How can an antibody grip a surface where a run of acidic side chains lies near an arginine and several exposed rings? That is the problem posed by this site on a glutaredoxin domain-containing protein from the Microgenomates group. Every structure and outcome here is a computer prediction, not a measurement.

Target: MVTIYQGEWCPYCKHVRDWIAENLNDIPLVFISVPHDRSERIKLKEISGQVFVPTLIDEETKTIIPDDDDKIIEYLSKKFRDKSPESRDKEFKEGDSRSIT

Starting antibody Fv: VH: DVQLQESGPSLVKPSQTLSLTCSVTGDSTSSGEWSWIRKFPGNRLEYMGYVHEGDGTDYNPSLKSRISITRDTSKNQYYLDLNSVTTEDTATYYCANLRRGYWGQGTLVTVSA VL: DIVLTQSPATLSVTPGNSVSLSCRASQSVSSLLHWYQQKSHESPRLLIKFASTRVSGIPSRFSGSGSGTDFTLSINSVETEDFGMYFCQQRLDELFTFGGGTKLEIK

Computed backbone of the complex, before any changes:
Amino acid sequence: MVTIYQGEWCPYCKHVRDWIAENLNDIPLVFISVPHDRSERIKLKEISGQVFVPTLIDEETKTIIPDDDDKIIEYLSKKFRDKSPESRDKEFKEGDSRSIT
Amino acid sequence: DVQLQESGPSLVKPSQTLSLTCSVTGDSTSSGEWSWIRKFPGNRLEYMGYVHEGDGTDYNPSLKSRISITRDTSKNQYYLDLNSVTTEDTATYYCANLRRGYWGQGTLVTVSA
Amino acid sequence: DIVLTQSPATLSVTPGNSVSLSCRASQSVSSLLHWYQQKSHESPRLLIKFASTRVSGIPSRFSGSGSGTDFTLSINSVETEDFGMYFCQQRLDELFTFGGGTKLEIK
Repeated sequence: MVTIYQGEWCPYCKHVRDWIAENLNDIPLVFISVPHDRSERIKLKEISGQVFVPTLIDEETKTIIPDDDDKIIEYLSKKFRDKSPESRDKEFKEGDSRSIT
Repeated sequence: DVQLQESGPSLVKPSQTLSLTCSVTGDSTSSGEWSWIRKFPGNRLEYMGYVHEGDGTDYNPSLKSRISITRDTSKNQYYLDLNSVTTEDTATYYCANLRRGYWGQGTLVTVSA
Repeated sequence: DIVLTQSPATLSVTPGNSVSLSCRASQSVSSLLHWYQQKSHESPRLLIKFASTRVSGIPSRFSGSGSGTDFTLSINSVETEDFGMYFCQQRLDELFTFGGGTKLEIK
């Protein structure tokens, strides 16, 4: 399960949400909204050791990507888009199975 | 591309308020995190605080009683007010977006009678 | 407060040689540590973010390593343009702090 701590008002979080809306289909993701006041983000600090958003947590791989919308997008692309049949077929050329997005 | 420029007085008397302006071009102050940092004589850097969208602020606790960071998105500017200055506040002041790595050129402010 | 201690305070090097600059944190900052360069009369420039990720446009001779409390900035084959101050900065908590800096100067 992939969880993204975020705020609706945060432009870096919006960057991640917009990318997800345009690039992923039928992928279950959990979004947790954090308070504006960073001192009140107690769960986020406990889980990730820091208070900034967006923060991705993947329980299956034990991955934590704190405070980096670009790395979060790269991670989501590699985990969900590069392995999709459509993405793999578009990137496939004579044995090359890696995708760049 | 993105430019930040500090402006304000270079000399301030003790007990007065130091007021600085950061003018931003190439990016919008309506979102993101907009910071003030200062460098003391002797090259010590101190984070002072920032303002983010929704006009929420986060200040260095050592300055919390004297600092205010505000913005005016219609002018694409943000501001530092530091009250009750002493000679210990003499420093080069930078505006910055630390997340994106943008810094102004810095402005020296001397606090002297 | 998270204190960042940089060593050495001054490092003299002949261009072409390689150097390593140390930053030690008073408590774990995970990988949430950045490196800046500041040349005379210039603003700081971000070199390395998140301990090891080189910023676009930064020469490959710069690299960062470490996690937790011990971090290193390495410069392979120092060039004359590399002389100046180097600062580490942590972004773990609301109160960002900077190290005291290392001055890199020509030997």

Numbering is sequential along each chain, not by an antibody scheme. Antibody residues are marked heavy-chain or light-chain, and the parent is the best design so far.

## Variant 1

Problem: Heavy-chain Gly32 grazes target Pro11 and Tyr12, and heavy-chain His52 grazes target His36 and Arg38. What do Gly32Asp and His52Asp do?

Solution: The variant scores far above the start and becomes the parent. Heavy-chain Asp32 packs against both its neighbours and hydrogen-bonds to target Tyr12, while heavy-chain Glu53 gains bonds to target Trp9 and His36. Filling the space beside glycine plausibly helps, though neither swap is tested alone.

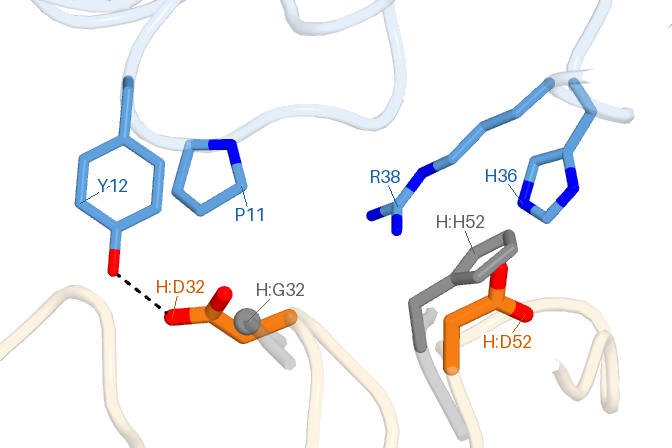
Heavy-chain Gly32Asp and His52Asp (old side chains gray, new orange) with target Pro11, Tyr12, His36 and Arg38 (blue). Only one of the repeated predictions is pictured each time, with dashes for its possible hydrogen bonds; some don't hold up in repeat predictions, and the text doesn't count them.

## Variant 2

Problem: Heavy-chain Gly56 has no steady contact, and light-chain Ser30 brushes target Pro66. How do Gly56Tyr and Ser30Gln fare?

Solution: They are expected to enhance affinity, and both are kept. The tyrosine rests against target His36, and the glutamine hydrogen-bonds to the backbone of target Ser48. Their reach may outweigh the loss of both heavy-chain Glu53 hydrogen bonds.

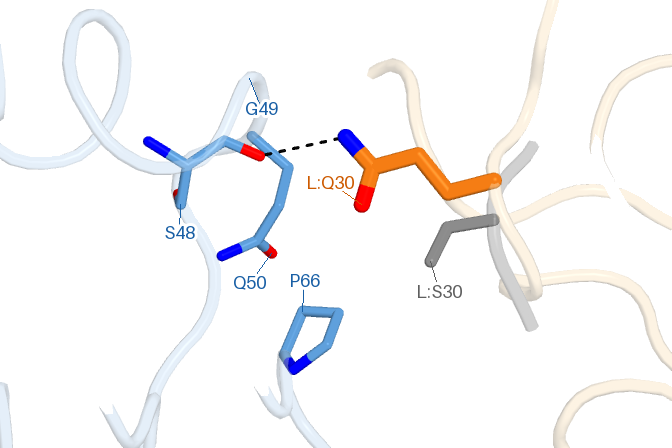
Light-chain Ser30Gln with target Ser48 and Pro66.

## Variant 3

Problem: Light-chain Leu32 lies against target Gln50 and Pro66, and light-chain Phe96 against target Phe52. What about Leu32Phe with Phe96Tyr?

Solution: This ranks far worse, so the parent stays. The tyrosine hydrogen-bonds to target Arg38, but heavy-chain Arg99 loses its salt bridge to target Asp69 and sits near that same arginine, probably trading attraction for repulsion.

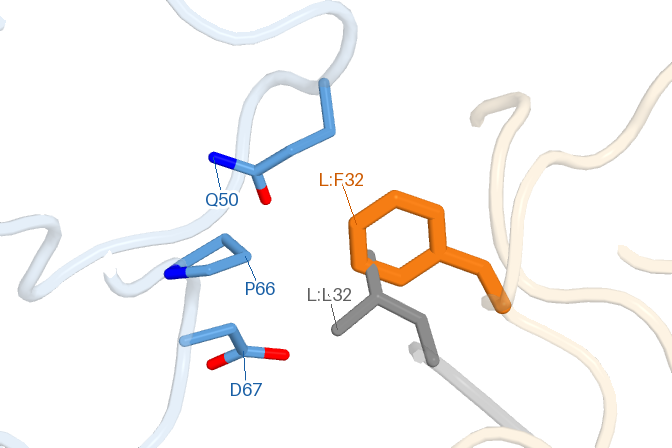
Light-chain Leu32Phe with target Gln50 and Pro66.

## Variant 4

Problem: Light-chain Phe50 covers target Asp67 and Asp68, while light-chain Asp93 skims target Phe52. What follows from Phe50Asp and Asp93Ile?

Solution: The pair is predicted to weaken binding and is dropped. The new aspartate lies near target Asp68, a likely repulsion. The pose shifts, and salt bridges to target Asp69 and Asp70 disappear.

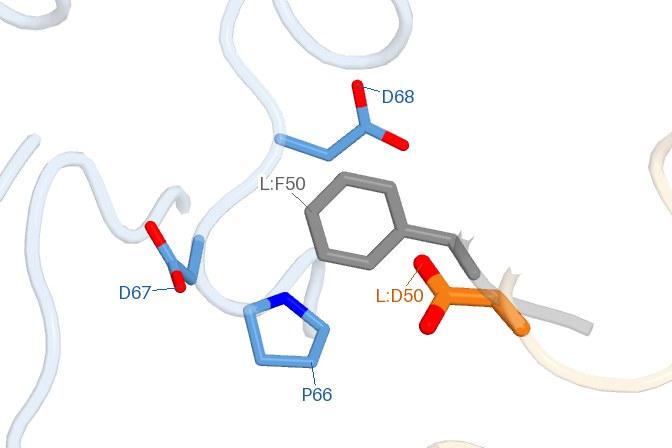
Light-chain Phe50Asp with target Asp67 and Asp68.

## Variant 5

Problem: Heavy-chain Glu33 forms a salt bridge with target Arg38, and heavy-chain Glu53 touches target Trp9 and His36. What happens with Glu33Arg and Glu53Asp?

Solution: The variant scores far below the parent and is discarded. No reliable pose emerges to show contacts, although repulsion between facing arginines is a reasonable guess.

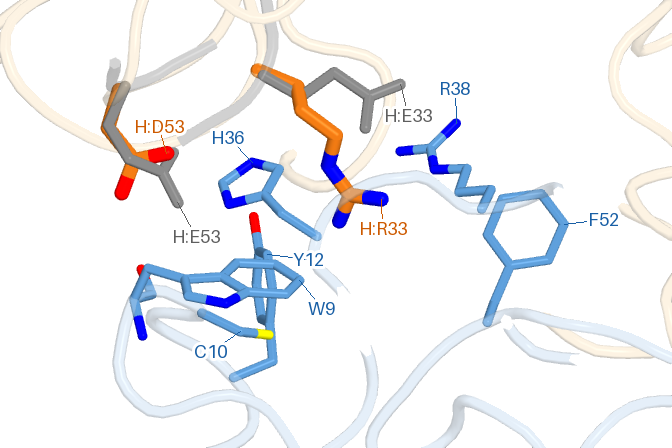
Heavy-chain Glu33Arg and Glu53Asp, laid onto the parent's pose, with target Trp9, His36 and Arg38.

## Variant 6

Problem: Heavy-chain Tyr56 meets target His36, while heavy-chain Arg99 touches target Tyr12 and pairs with target Asp67 and Asp69. How do Tyr56Asn and Arg99His compare?

Solution: The predicted effect is negative, and neither is kept. Asparagine hydrogen-bonds to target His36, but the new histidine retains only the tyrosine contact. Shorter and mostly neutral, it probably cannot serve the two acids.

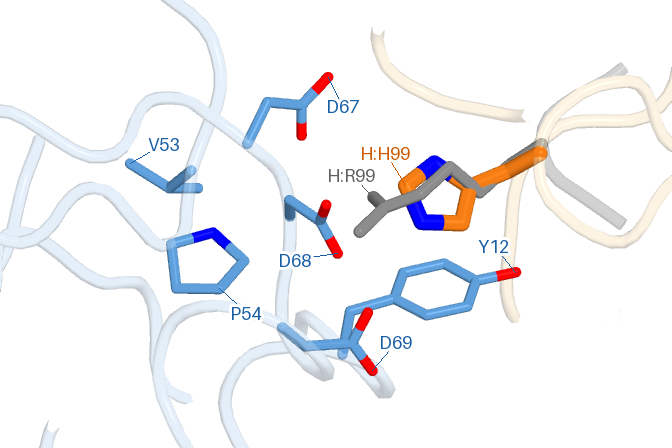
Heavy-chain Arg99His with target Tyr12, Asp67 and Asp69.

## Variant 7

Problem: Heavy-chain Glu53 lies against target Trp9 and His36, and light-chain Arg91 makes a salt bridge with target Asp67. What do Glu53Arg and Arg91Asn bring?

Solution: They are expected to reduce affinity greatly, so the parent stands. The new arginine keeps only target Trp9, and asparagine offers target Asp67 a neutral hydrogen bond. Losing the charge pair may be costly.

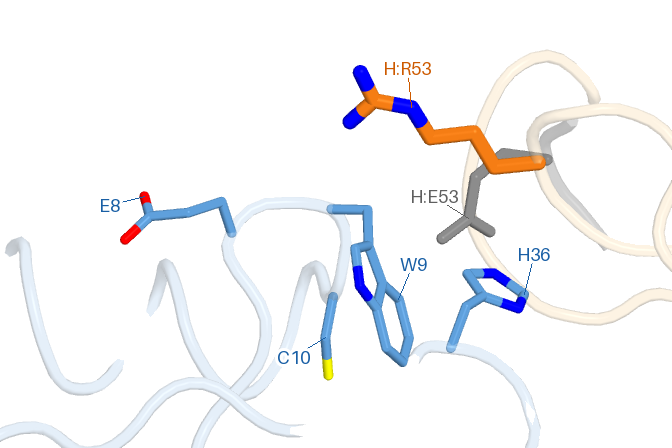
Heavy-chain Glu53Arg with target Trp9 and His36.

## Variant 8

Problem: Heavy-chain Glu33 pairs with target Arg38, and light-chain Leu32 contacts target Gln50 and Pro66. Where do Glu33Ile and Leu32Arg lead?

Solution: The design ranks far worse and is set aside. Isoleucine merely packs against target Arg38, which now pairs with heavy-chain Asp52. The new arginine bridges to target Asp67, while light-chain Lys49 loses target Asp70. Salt bridges here seem not to be interchangeable.

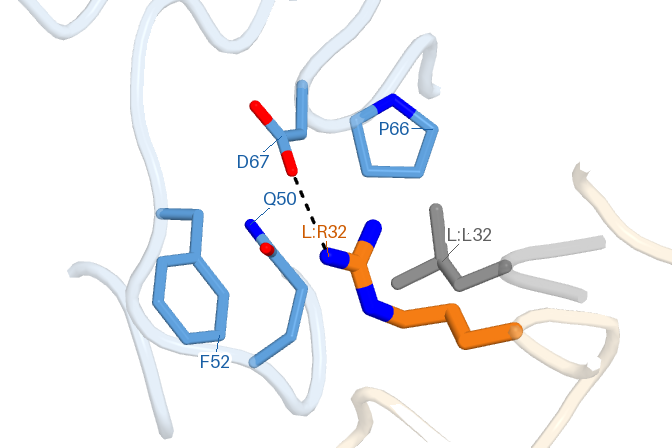
Light-chain Leu32Arg with target Gln50 and Asp67.

## Variant 9

Problem: Heavy-chain Glu33 balances target Arg38, and light-chain Phe50 covers target Asp67 and Asp68. What about the amides, Glu33Gln and Phe50Asn?

Solution: They score below the parent, which remains. Asparagine hydrogen-bonds to target Asp68, but glutamine only grazes target Arg38, and the bridge to target Asp69 goes. Since glutamine resembles glutamate in shape, charge probably holds that arginine close.

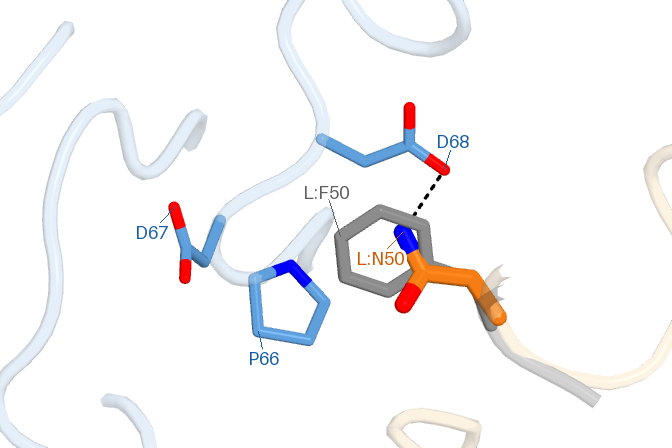
Light-chain Phe50Asn with target Asp67 and Asp68.

## Variant 10

Problem: Light-chain Leu32 meets target Gln50 and Pro66, and light-chain Asp93 brushes target Phe52. How do Leu32Tyr and Asp93Asn perform?

Solution: The predicted effect is strongly negative, and both are dropped. Tyrosine takes over the bond from light-chain Gln30 to target Ser48, and heavy-chain Arg99 loses target Asp69. The bulkier ring may disturb the surrounding fit.

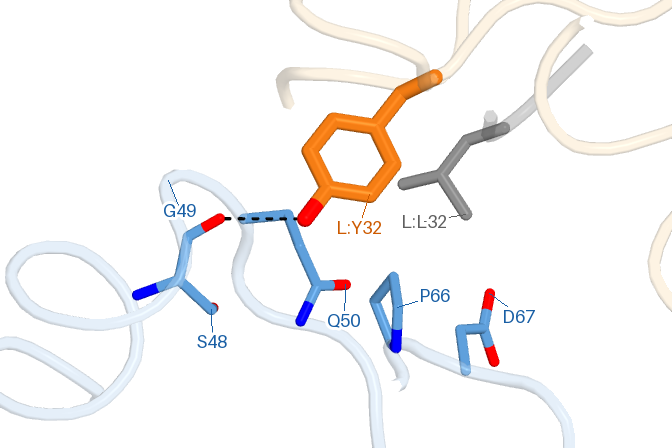
Light-chain Leu32Tyr with target Ser48, Gln50 and Pro66.

## Variant 11

Problem: Heavy-chain Tyr56 leans on target His36, and light-chain Gln30 bonds to the backbone of target Ser48. What comes of Tyr56Leu and Gln30Thr?

Solution: They are predicted to weaken binding sharply and are not kept. Leucine only skims target His36 and Asp37, and threonine target Pro66. Both appear too short to replace the earlier contacts.

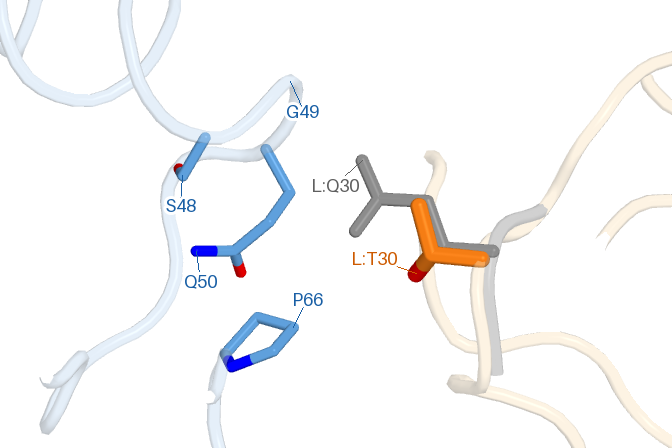
Light-chain Gln30Thr with target Ser48 and Pro66.

## Variant 12

Problem: Light-chain Phe50 rests on target Asp67 and Asp68, and light-chain Leu92 on target Gln50. What do Phe50Arg and Leu92Phe change?

Solution: The variant ranks worse, leaving the parent in place. Phenylalanine adds target Gly49, and the new arginine pairs with target Asp68. However, heavy-chain Arg99 loses its bridge to target Asp69 and its backbone bond to target Asp67, which may outweigh those gains.

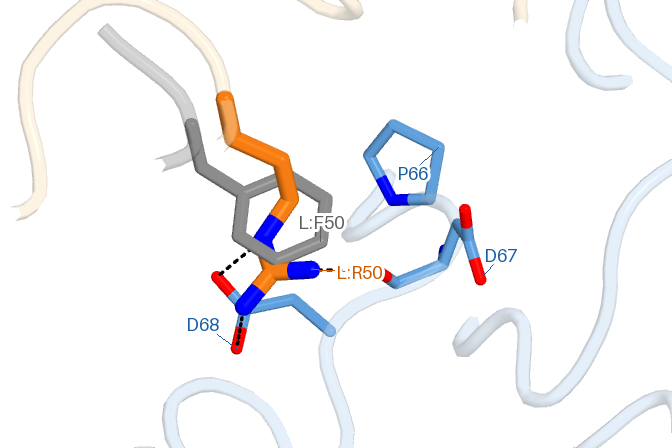
Light-chain Phe50Arg with target Asp67 and Asp68.

## Variant 13

Problem: Heavy-chain Arg100 packs and hydrogen-bonds with target Tyr12, and light-chain Leu92 touches target Gln50. What about Arg100Tyr with Leu92Trp?

Solution: The variant scores about level with the parent, which is retained. Both rings keep the old packing, and tryptophan adds target Gly49, but hydrogen bonds to target Tyr12 and Ser48 go. Gains and losses may cancel.

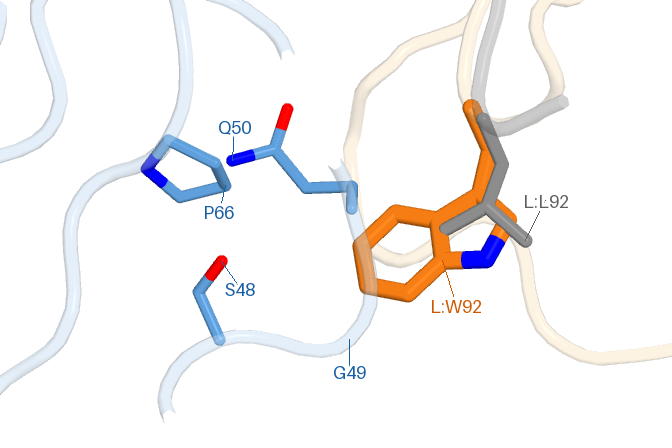
Light-chain Leu92Trp with target Gly49 and Gln50.

## Variant 14

Problem: Heavy-chain Asp32 touches target Pro11 and bonds to target Tyr12, while light-chain Asp93 skims target Phe52. How do Asp32Asn and Asp93Asn fare?

Solution: They are expected to reduce affinity considerably and are discarded. Heavy-chain Asn32 keeps the hydrogen bond but loses target Pro11. Such small contact changes hardly explain the result, so the two missing charges may matter.

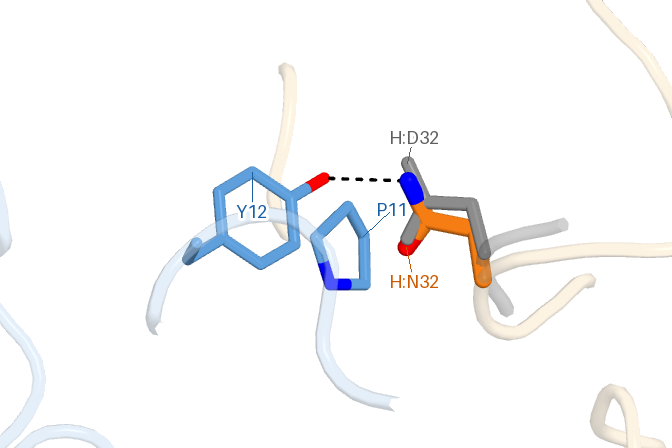
Heavy-chain Asp32Asn with target Pro11 and Tyr12.

## Variant 15

Problem: Heavy-chain Tyr56 contacts target His36, and light-chain Leu32 contacts target Gln50 and Pro66. What follows from Tyr56Phe and Leu32His?

Solution: This pair ranks worse, and the parent stays. The packing survives, and phenylalanine even adds target Asp37, so the contacts offer no clear explanation.

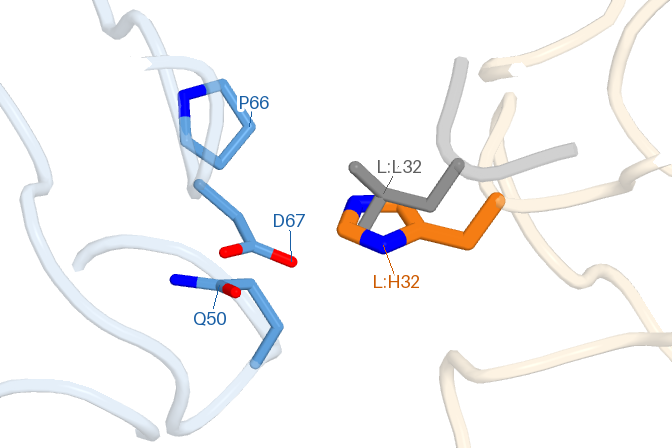
Light-chain Leu32His with target Gln50 and Pro66.

## Variant 16

Problem: Heavy-chain Arg99 bridges target Asp67 and Asp69, and light-chain Leu32 meets target Gln50 and Pro66. What happens with Arg99Glu and Leu32Val?

Solution: The design scores far below the parent and is dropped. Its pose is too uncertain to read, but glutamate would probably repel the target's aspartates.

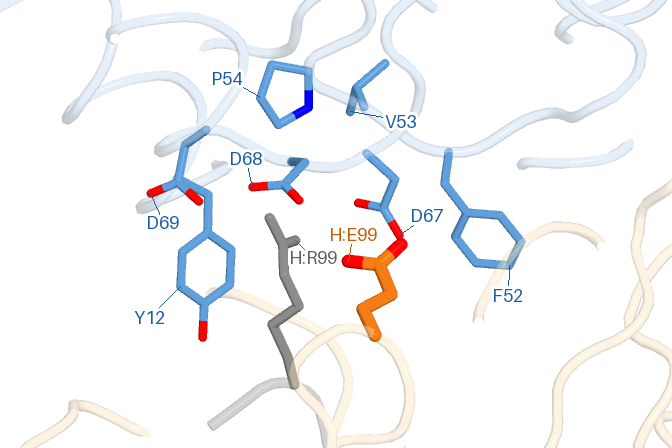
Heavy-chain Arg99Glu with target Tyr12, Asp67 and Asp69.

## Variant 17

Problem: Light-chain Leu33 has no steady target contact, and light-chain Phe50 covers target Asp67 and Asp68. Where do Leu33Phe and Phe50Tyr lead?

Solution: They are predicted to strengthen binding, giving a new parent. Tyrosine preserves the ring's packing and hydrogen-bonds to both backbone and side chain of target Asp67. That is the likelier cause, though light-chain Phe33, still without steady contact, could help indirectly.

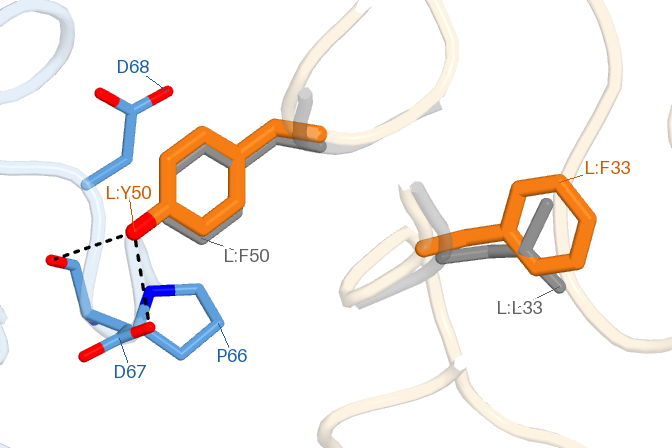
Light-chain Phe50Tyr and Leu33Phe with target Asp67 and Asp68.

## Variant 18

Problem: Heavy-chain Arg100 lies against target Tyr12, and light-chain Leu32 now touches target Gln50, Pro66 and Asp67. What do Arg100Asn and Leu32Ile do?

Solution: The predicted effect is negative, so neither is kept. Asparagine packs and hydrogen-bonds with target Tyr12, but isoleucine misses target Asp67. Its different branching may fit less well.

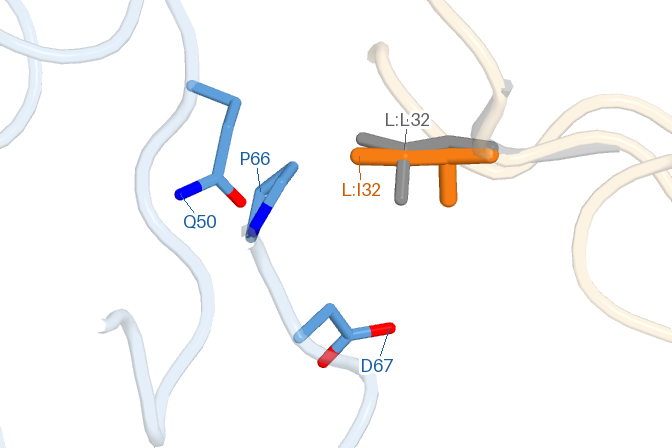
Light-chain Leu32Ile with target Gln50, Pro66 and Asp67.

## What this target wants

Variant 17 is the best overall and ranks far better than the start. It carries heavy-chain Gly32Asp, His52Asp and Gly56Tyr, with light-chain Ser30Gln, Leu33Phe and Phe50Tyr.

Final design: VH: DVQLQESGPSLVKPSQTLSLTCSVTGDSTSSDEWSWIRKFPGNRLEYMGYVDEGDYTDYNPSLKSRISITRDTSKNQYYLDLNSVTTEDTATYYCANLRRGYWGQGTLVTVSA VL: DIVLTQSPATLSVTPGNSVSLSCRASQSVQSLFHWYQQKSHESPRLLIKYASTRVSGIPSRFSGSGSGTDFTLSINSVETEDFGMYFCQQRLDELFTFGGGTKLEIK

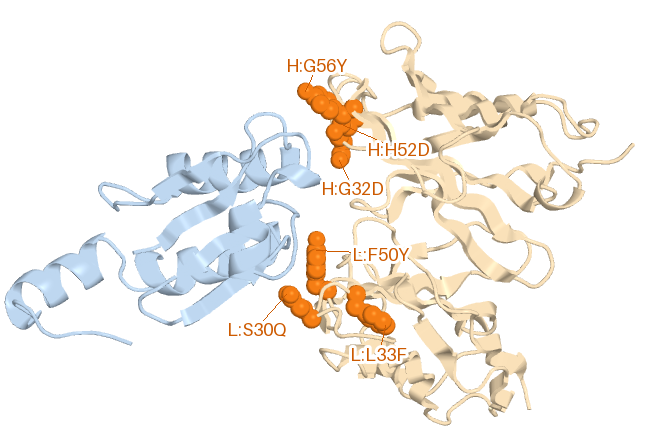
The final complex, with the target pale blue, the antibody pale orange and changed side chains as orange spheres.

The predictions favor precisely placed opposite charges: heavy-chain Arg99 and light-chain Arg91 and Lys49 facing the target's Asp67 to Asp70 stretch, and heavy-chain Glu33 facing target Arg38. Around these, they favor heavy-chain Asp32 at target Pro11 and Tyr12, and heavy-chain Asp52 and Tyr56 at target His36. The light chain does best with a long polar side chain at 30, leucine at 32 and a hydrogen-bonding ring at 50. Heavy-chain 100 and light-chain 92 appear to tolerate aromatics.

They disfavor neutralizing or reversing the paired charges, shortening the side chains that reach target His36 and Ser48, removing the light-chain 50 ring, and adding contacts at the expense of heavy-chain Arg99. Because every variant combines two swaps, each single-position preference remains an inference.